Scientist: The target is a glutaredoxin domain-containing protein from Pentapetalae: MQVVKESSSMRMVGESRMESIYERVRLLVSGNAVVVFTMSGCCMCHVVKQLLFGLGVGPTIVELDRDVAGKEIHALLFQLAGDGQQQPVPAVFVGGKFLGGIETVMACHINGTLVPLLKQAGALWL

The starting binder is a nanobody: DVQLVESGGGLVQPGGSLRLSCAASESIFSIGADAWYRQGPGEQRELVAVIFRNGGTEYADSVKGRFTISRDNAKNMVYLLMSNLRPEDTAVYYCNRGLISPWGQGTQVTVSS

Computed backbone of the complex, before any changes:
Amino acid sequence: MQVVKESSSMRMVGESRMESIYERVRLLVSGNAVVVFTMSGCCMCHVVKQLLFGLGVGPTIVELDRDVAGKEIHALLFQLAGDGQQQPVPAVFVGGKFLGGIETVMACHINGTLVPLLKQAGALWL
Amino acid sequence: DVQLVESGGGLVQPGGSLRLSCAASESIFSIGADAWYRQGPGEQRELVAVIFRNGGTEYADSVKGRFTISRDNAKNMVYLLMSNLRPEDTAVYYCNRGLISPWGQGTQVTVSS
Repeated sequence: MQVVKESSSMRMVGESRMESIYERVRLLVSGNAVVVFTMSGCCMCHVVKQLLFGLGVGPTIVELDRDVAGKEIHALLFQLAGDGQQQPVPAVFVGGKFLGGIETVMACHINGTLVPLLKQAGALWL
Repeated sequence: DVQLVESGGGLVQPGGSLRLSCAASESIFSIGADAWYRQGPGEQRELVAVIFRNGGTEYADSVKGRFTISRDNAKNMVYLLMSNLRPEDTAVYYCNRGLISPWGQGTQVTVSS
């Protein structure tokens, strides 16, 4: 029987909830080309999803009201949004970068920057 | 392509202080958050501190009250002021910019008498 020595496992128990939630969101958004955080029944979330589907993009959708950590993720999204004009959902990440909510996404679409961002992230290939 | 350079590490006695700096090769708009992580010998990389776009901060419990993260937007720099250092703070420290930047080489902090 080999003695497997790993001294780092104590961290799992001592990690704060905020640290855990921050890392979960970072890994999720870095591992998927487009991630949209939503609530079921959110009209603006539907609009963002329809826009992306219309462009040929299949985003990864996270419904916060159906996720066990949804309340904490929601709070984190408020802090990430920072500049004060966005509701925390829909929250759209493209290529791991926080793009914004409905207003920012629509502005990027209208000014022609959204499709290039989606292509750079590998979400769109035409 | 953003490159990150961490600096300010070194050998320090217990109870000492260090200020780490994180420079980026390009101007970065900081959407989301900037963070410091550390990785001790034989350990997984762990989050140490976060600063959000609105200036709010969060800290790992093990460093709360001793470490301070800050940002200078004009210089495109993020800092970690470490006070009252202890041997368990020994690690390579890495910054992460804008939530998902590539990792830099890190800066070694060694706390030893």

Where do they meet?

Colleague: On the target's helical residues M18, E19, Y22, E23, R26, L76, Q79 and L80, and around strand residues F93, K97 and F98. The nanobody uses its three CDR loops and some framework, and its numbering is sequential. All structures and binding effects here are predicted, not measured.

Scientist: Do the binder swaps G56N and E58L tend to improve or spoil predicted binding?

Colleague: They improve it, and this becomes the current lead. In CDR2, G56 has no steady contact, whereas asparagine hydrogen-bonds to target Q79. L58 keeps the contact with target M18 and adds E19, plausibly helped by removing a negative charge near that glutamate. Binder F52 also reaches target Y22. Either swap could explain the gain.

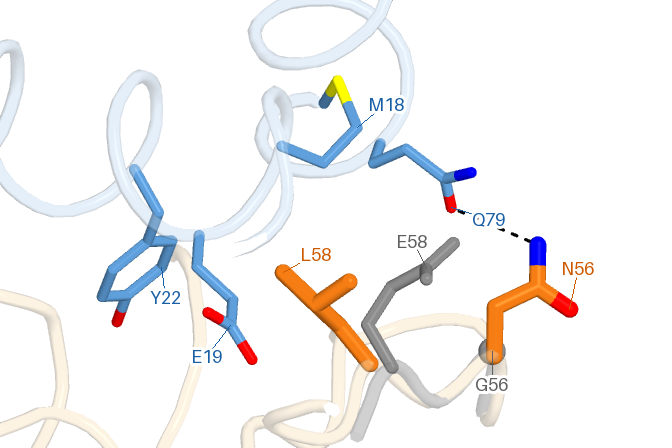
E58L and G56N with target M18, E19, Y22 and Q79; old side chains are gray, new ones orange and target residues blue. In every panel, a dashed line is a polar contact in that particular model; only those that persist from model to model count as bonds in the text.

Scientist: True or false: F52Q with L58F would boost predicted affinity.

Colleague: False; it falls sharply, and no reliable bound structure emerges. In the current lead, CDR2's F52 lies against target Y22, L76, Q79 and L80. Polar glutamine probably suits that largely hydrophobic patch poorly, though F58 might also crowd target M18 and E19.

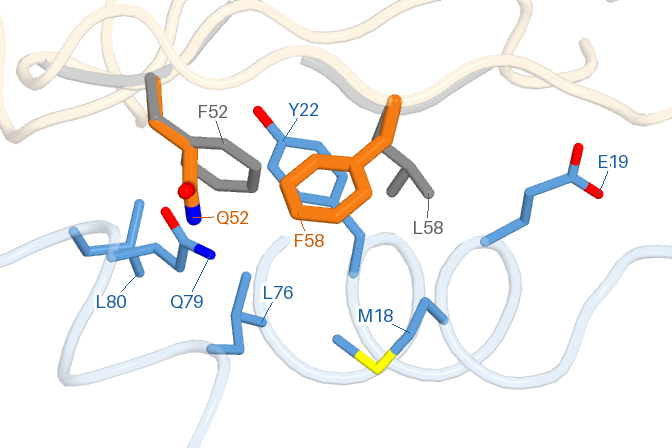
F52Q and L58F laid onto the earlier design's pose, with target M18, E19, Y22, L76, Q79 and L80.

Scientist: Should G98R and L99Q go into the affinity-maturation round?

Colleague: No; they badly undermine predicted binding. In CDR3, G98 only grazes target G96, while arginine brings a positive charge near target K97. L99 nestles against target Y22, L80 and F93, which glutamine merely brushes. Charge repulsion and lost hydrophobic contact could both contribute.

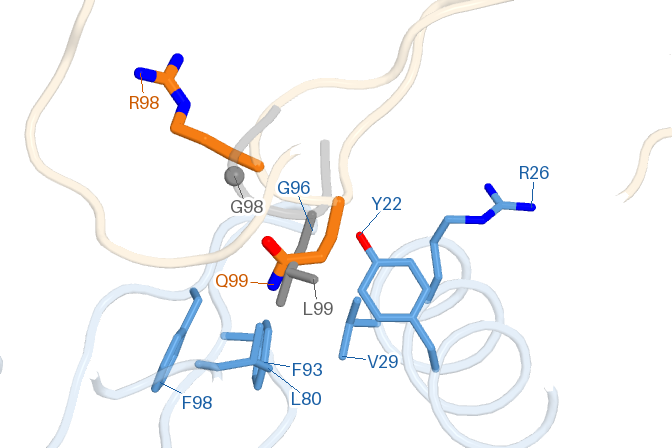
L99Q and G98R with target Y22, R26, V29, L80, F93, G96 and F98.

Scientist: Do G32D and A33P, in CDR1, help or hurt?

Colleague: Seemingly neither, in the predictions, so the current lead stays. G32 skims target L80, and aspartate finds no steady partner. Proline trades A33's contact with target Y22 for one with L80, while binder W103 loses target R26. The changes may roughly cancel.

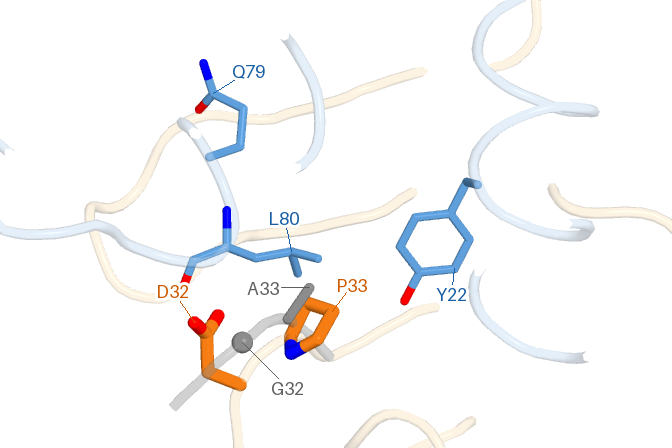
A33P and G32D with target Y22, Q79 and L80.

Scientist: True or false: F52I with L99I would raise computed affinity.

Colleague: False; it drops steeply, with no trustworthy placement of the binder. Both original side chains touch target Y22 and L80. Isoleucine is hydrophobic too, but it branches close to the backbone and has no ring, so shape probably matters at one or both positions.

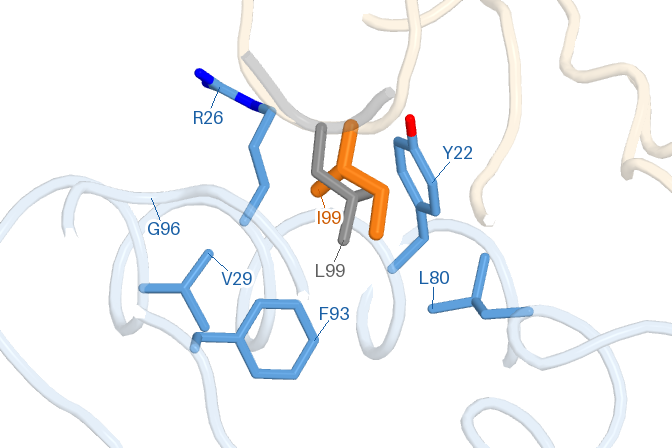
L99I with target Y22, R26, V29, L80, F93 and G96.

Scientist: Should we take F52I and I100V forward?

Colleague: No; predicted binding weakens. I52 keeps target Q79 but loses Y22, L76 and L80. In CDR3, V100 touches target V29, S30 and G96 in place of K97. Binder K64 gains a salt bridge to target E15, and binder W103 loses R26. The missing ring is a plausible cause, though this step doesn't isolate it.

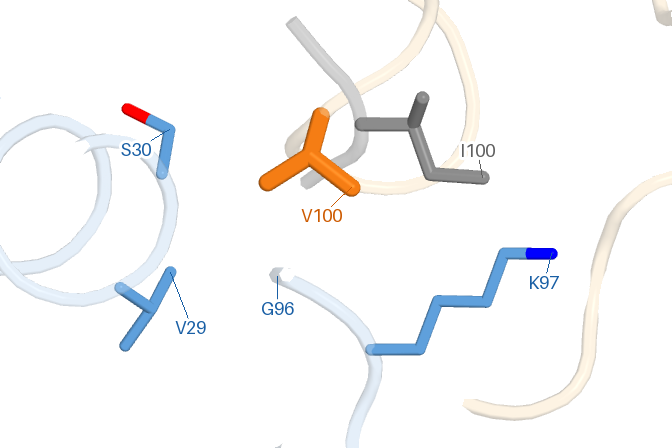
I100V with target V29, S30, G96 and K97.

Scientist: Do A33Y and L58S improve or spoil things?

Colleague: They spoil predicted binding severely, leaving no credible complex. A33 sits against target Y22, where tyrosine may be too big. Serine, small and polar, probably can't replace leucine against target M18 and E19.

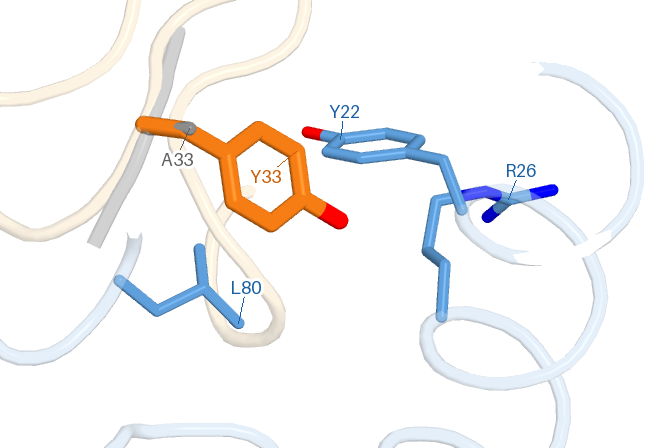
A33Y laid onto the earlier design's pose, with target Y22, R26 and L80.

Scientist: True or false: G32P with F52K would increase expected affinity.

Colleague: False; it falls a long way, and the binding geometry is uncertain. Lysine would bring a charge to the ring's hydrophobic patch at target Y22, L76 and L80. Proline could also constrain CDR1 where glycine passes target L80.

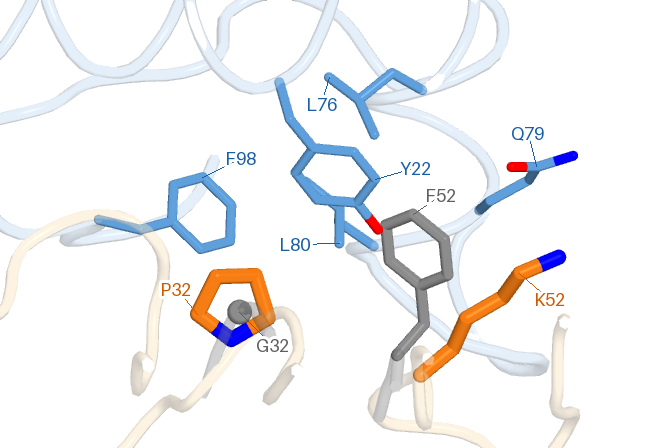
F52K and G32P with target Y22, L76, Q79, L80 and F98.

Scientist: Do I31D and F52S belong in the maturation round?

Colleague: No; predicted binding is far poorer, without a dependable bound arrangement. CDR1's I31 rests on target F98, an unpromising partner for aspartate, and serine is probably too small to span target Y22, L76 and L80. Each swap removes a hydrophobic side chain from the interface.

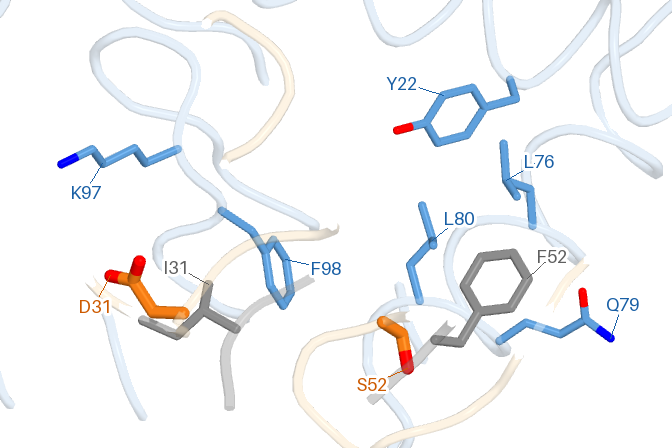
F52S and I31D with target Y22, L76, Q79, L80, K97 and F98.

Scientist: Which way do F52V and N56H move binding?

Colleague: Sharply down, by prediction. Of the ring's partners, valine keeps only target Q79. Histidine loses asparagine's hydrogen bond to that same residue and just grazes it. Binder I31 gains target A81 while W103 loses R26. CDR2 seems to give up both hydrophobic and polar anchoring.

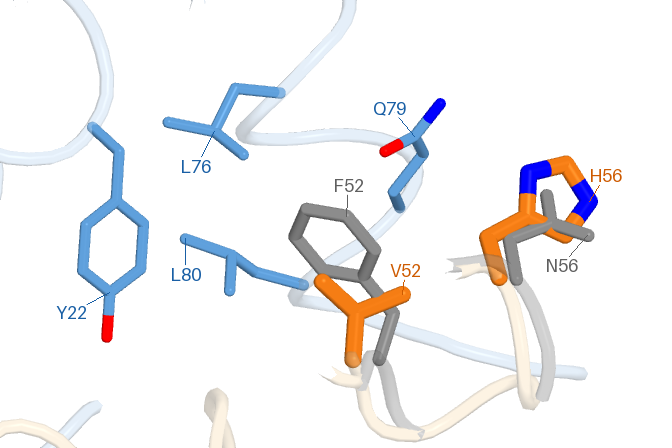
F52V and N56H with target Y22, L76, Q79 and L80.

Scientist: True or false: V50W with G98K would boost modelled affinity.

Colleague: False; it drops heavily, and the binder has no convincing position. CDR2's V50 already touches target Y22, so tryptophan may not fit. Lysine replaces a glycine beside target G96 and might repel K97, as arginine may, but neither explanation is certain.

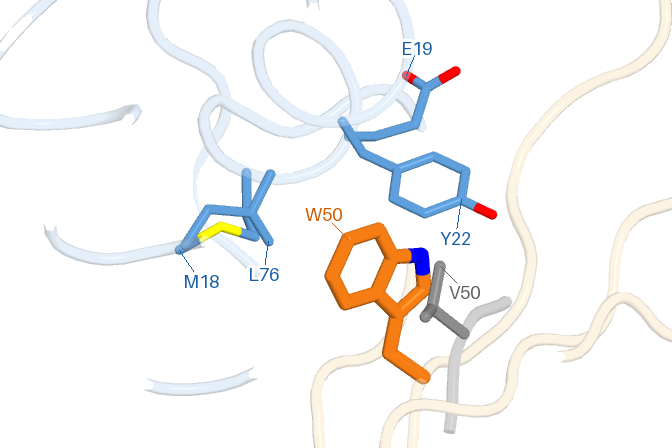
V50W with target M18, E19, Y22 and L76.

Scientist: Should G32N and S101E go forward?

Colleague: They're optional; predicted binding is about level, and the current lead stays. Where glycine skims target L80, asparagine hydrogen-bonds to its backbone and lies against L80 and F98. CDR3's S101 has no steady contact, and glutamate only brushes target S30. Binder D61 also comes near the like-charged target E15, possibly offsetting the new bond.

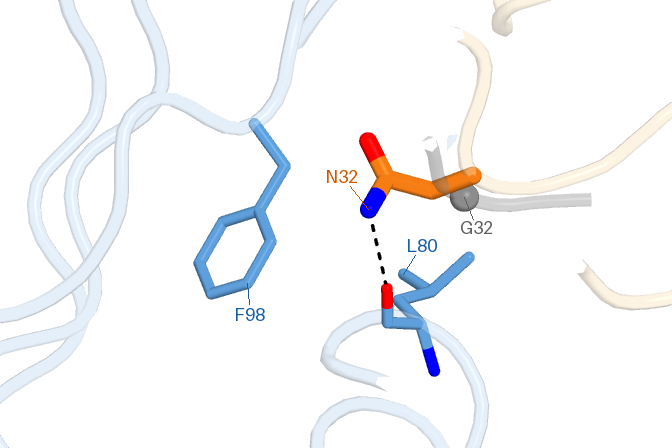
G32N with target L80 and F98.

Scientist: And does G32N help or hurt when paired with R53I?

Colleague: The pair improves predicted binding and becomes the current lead. N32 makes the same bond to target L80's backbone and the same contacts with L80 and F98. CDR2's R53 grazes target Q79, A81 and G82; isoleucine grazes Q79, L80 and G82. Those faint contacts explain little. Since N32 brings no net gain alongside E101, its partner swap appears to matter.

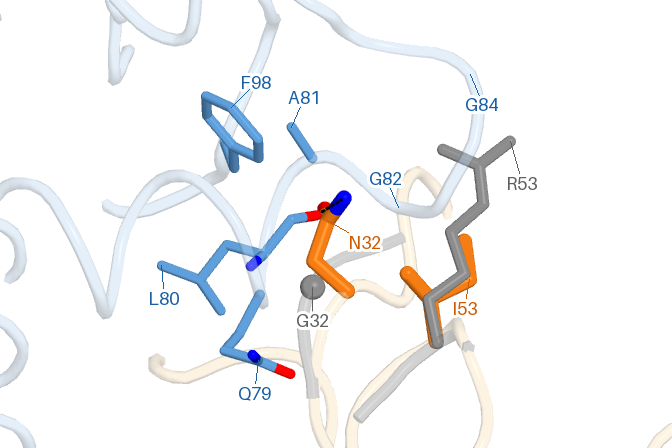
G32N and R53I with target Q79, L80, A81, G82, G84 and F98.

Scientist: True or false: A35L with F52I would strengthen predicted binding.

Colleague: False; it weakens greatly, and no reliable complex forms in the model. CDR1's A35 lightly touches target Y22, and leucine may crowd that space. Isoleucine again removes the ring that spans target Y22, L76, Q79 and L80.

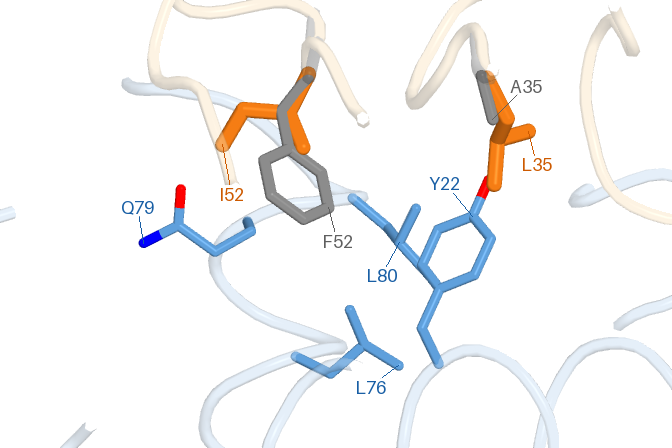
F52I and A35L laid onto the earlier design's pose, with target Y22, L76, Q79 and L80.

Scientist: Should F29A and N54G go into the maturation round?

Colleague: Yes; they boost predicted binding, making this the current lead. CDR1 position 29 has no steady target contact before or after. CDR2's N54 gives up a hydrogen bond to target Q79, and glycine only skims D83. The contacts don't explain the gain; a change in loop shape is one possibility.

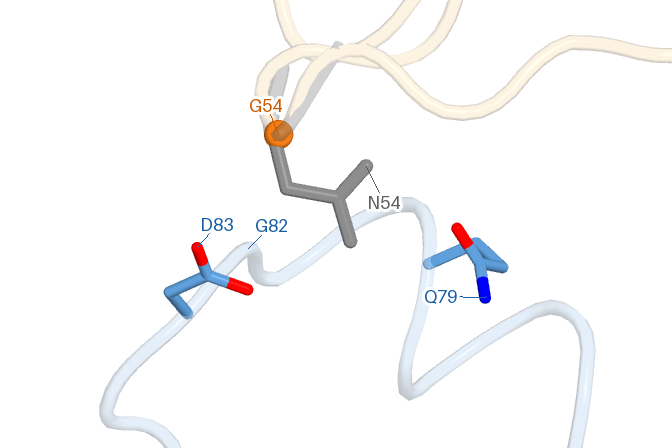
N54G with target Q79, G82 and D83.

Scientist: Do the binder's S30G and I100S improve or spoil binding?

Colleague: Neither, by prediction, so they aren't kept. CDR1 position 30 has no steady contact either way. I100 lies against target S30, G96 and K97; serine keeps only G96 but hydrogen-bonds to its backbone, while binder L99 gains target R26. The new contacts may compensate for the lost bulk.

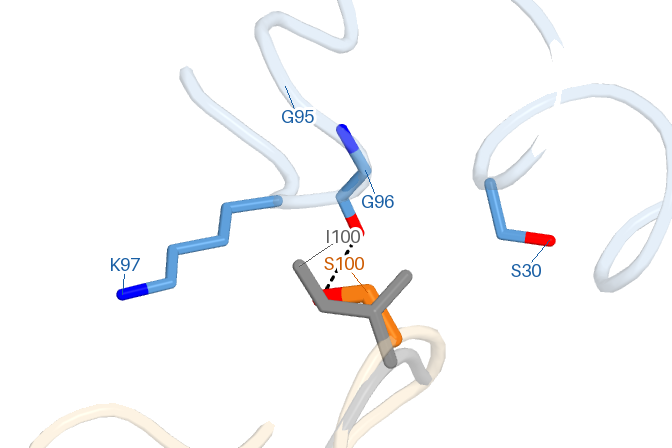
I100S with target S30, G95, G96 and K97.

Scientist: Which design is best overall?

Colleague: The one carrying F29A, G32N, R53I, N54G, G56N and E58L. It has a confidently modelled interface and is predicted to bind far better than the start.

Its sequence is: DVQLVESGGGLVQPGGSLRLSCAASESIASINADAWYRQGPGEQRELVAVIFIGGNTLYADSVKGRFTISRDNAKNMVYLLMSNLRPEDTAVYYCNRGLISPWGQGTQVTVSS

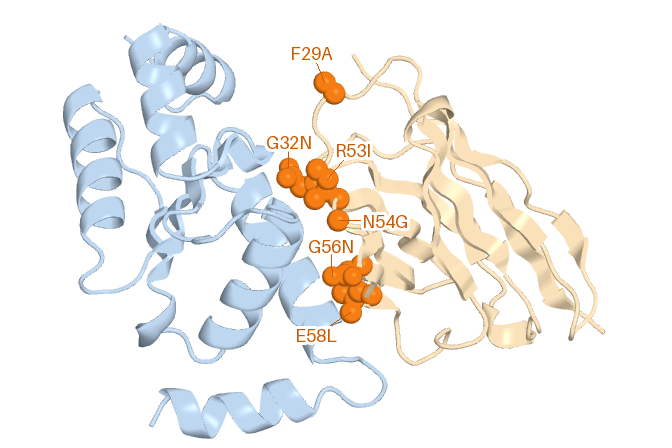
The whole final complex, with the target pale blue, the binder pale orange and side chains that differ from the start as orange spheres.

Scientist: So what does this target want from a binder?

Colleague: The predictions favor well-fitted hydrophobic side chains around target Y22 and L80. Binder F52 spans Y22, L76, Q79 and L80, and binder L99 covers Y22, V29, L80 and F93. Every variant replacing either fares worse, although each carries another swap too. Small A33 and V50 touch Y22, and L58 covers target M18.

Around that core, they favor hydrogen bonds: binder N32 to target L80's backbone and N56 to target Q79. In the framework, Y37 bonds to target E23 and R26, the backbones of A60 and D61 bond to E19, and L47 lies against E19 and Y22, though no step varies these residues. Binder position 100 seems more forgiving, accepting isoleucine or serine beside target G96.

With the caution that all swaps come in pairs, the predictions argue against losing the ring at binder position 52, changing leucine 99, adding large side chains at 33, 35 or 50, or putting a positive charge at 98, near target K97.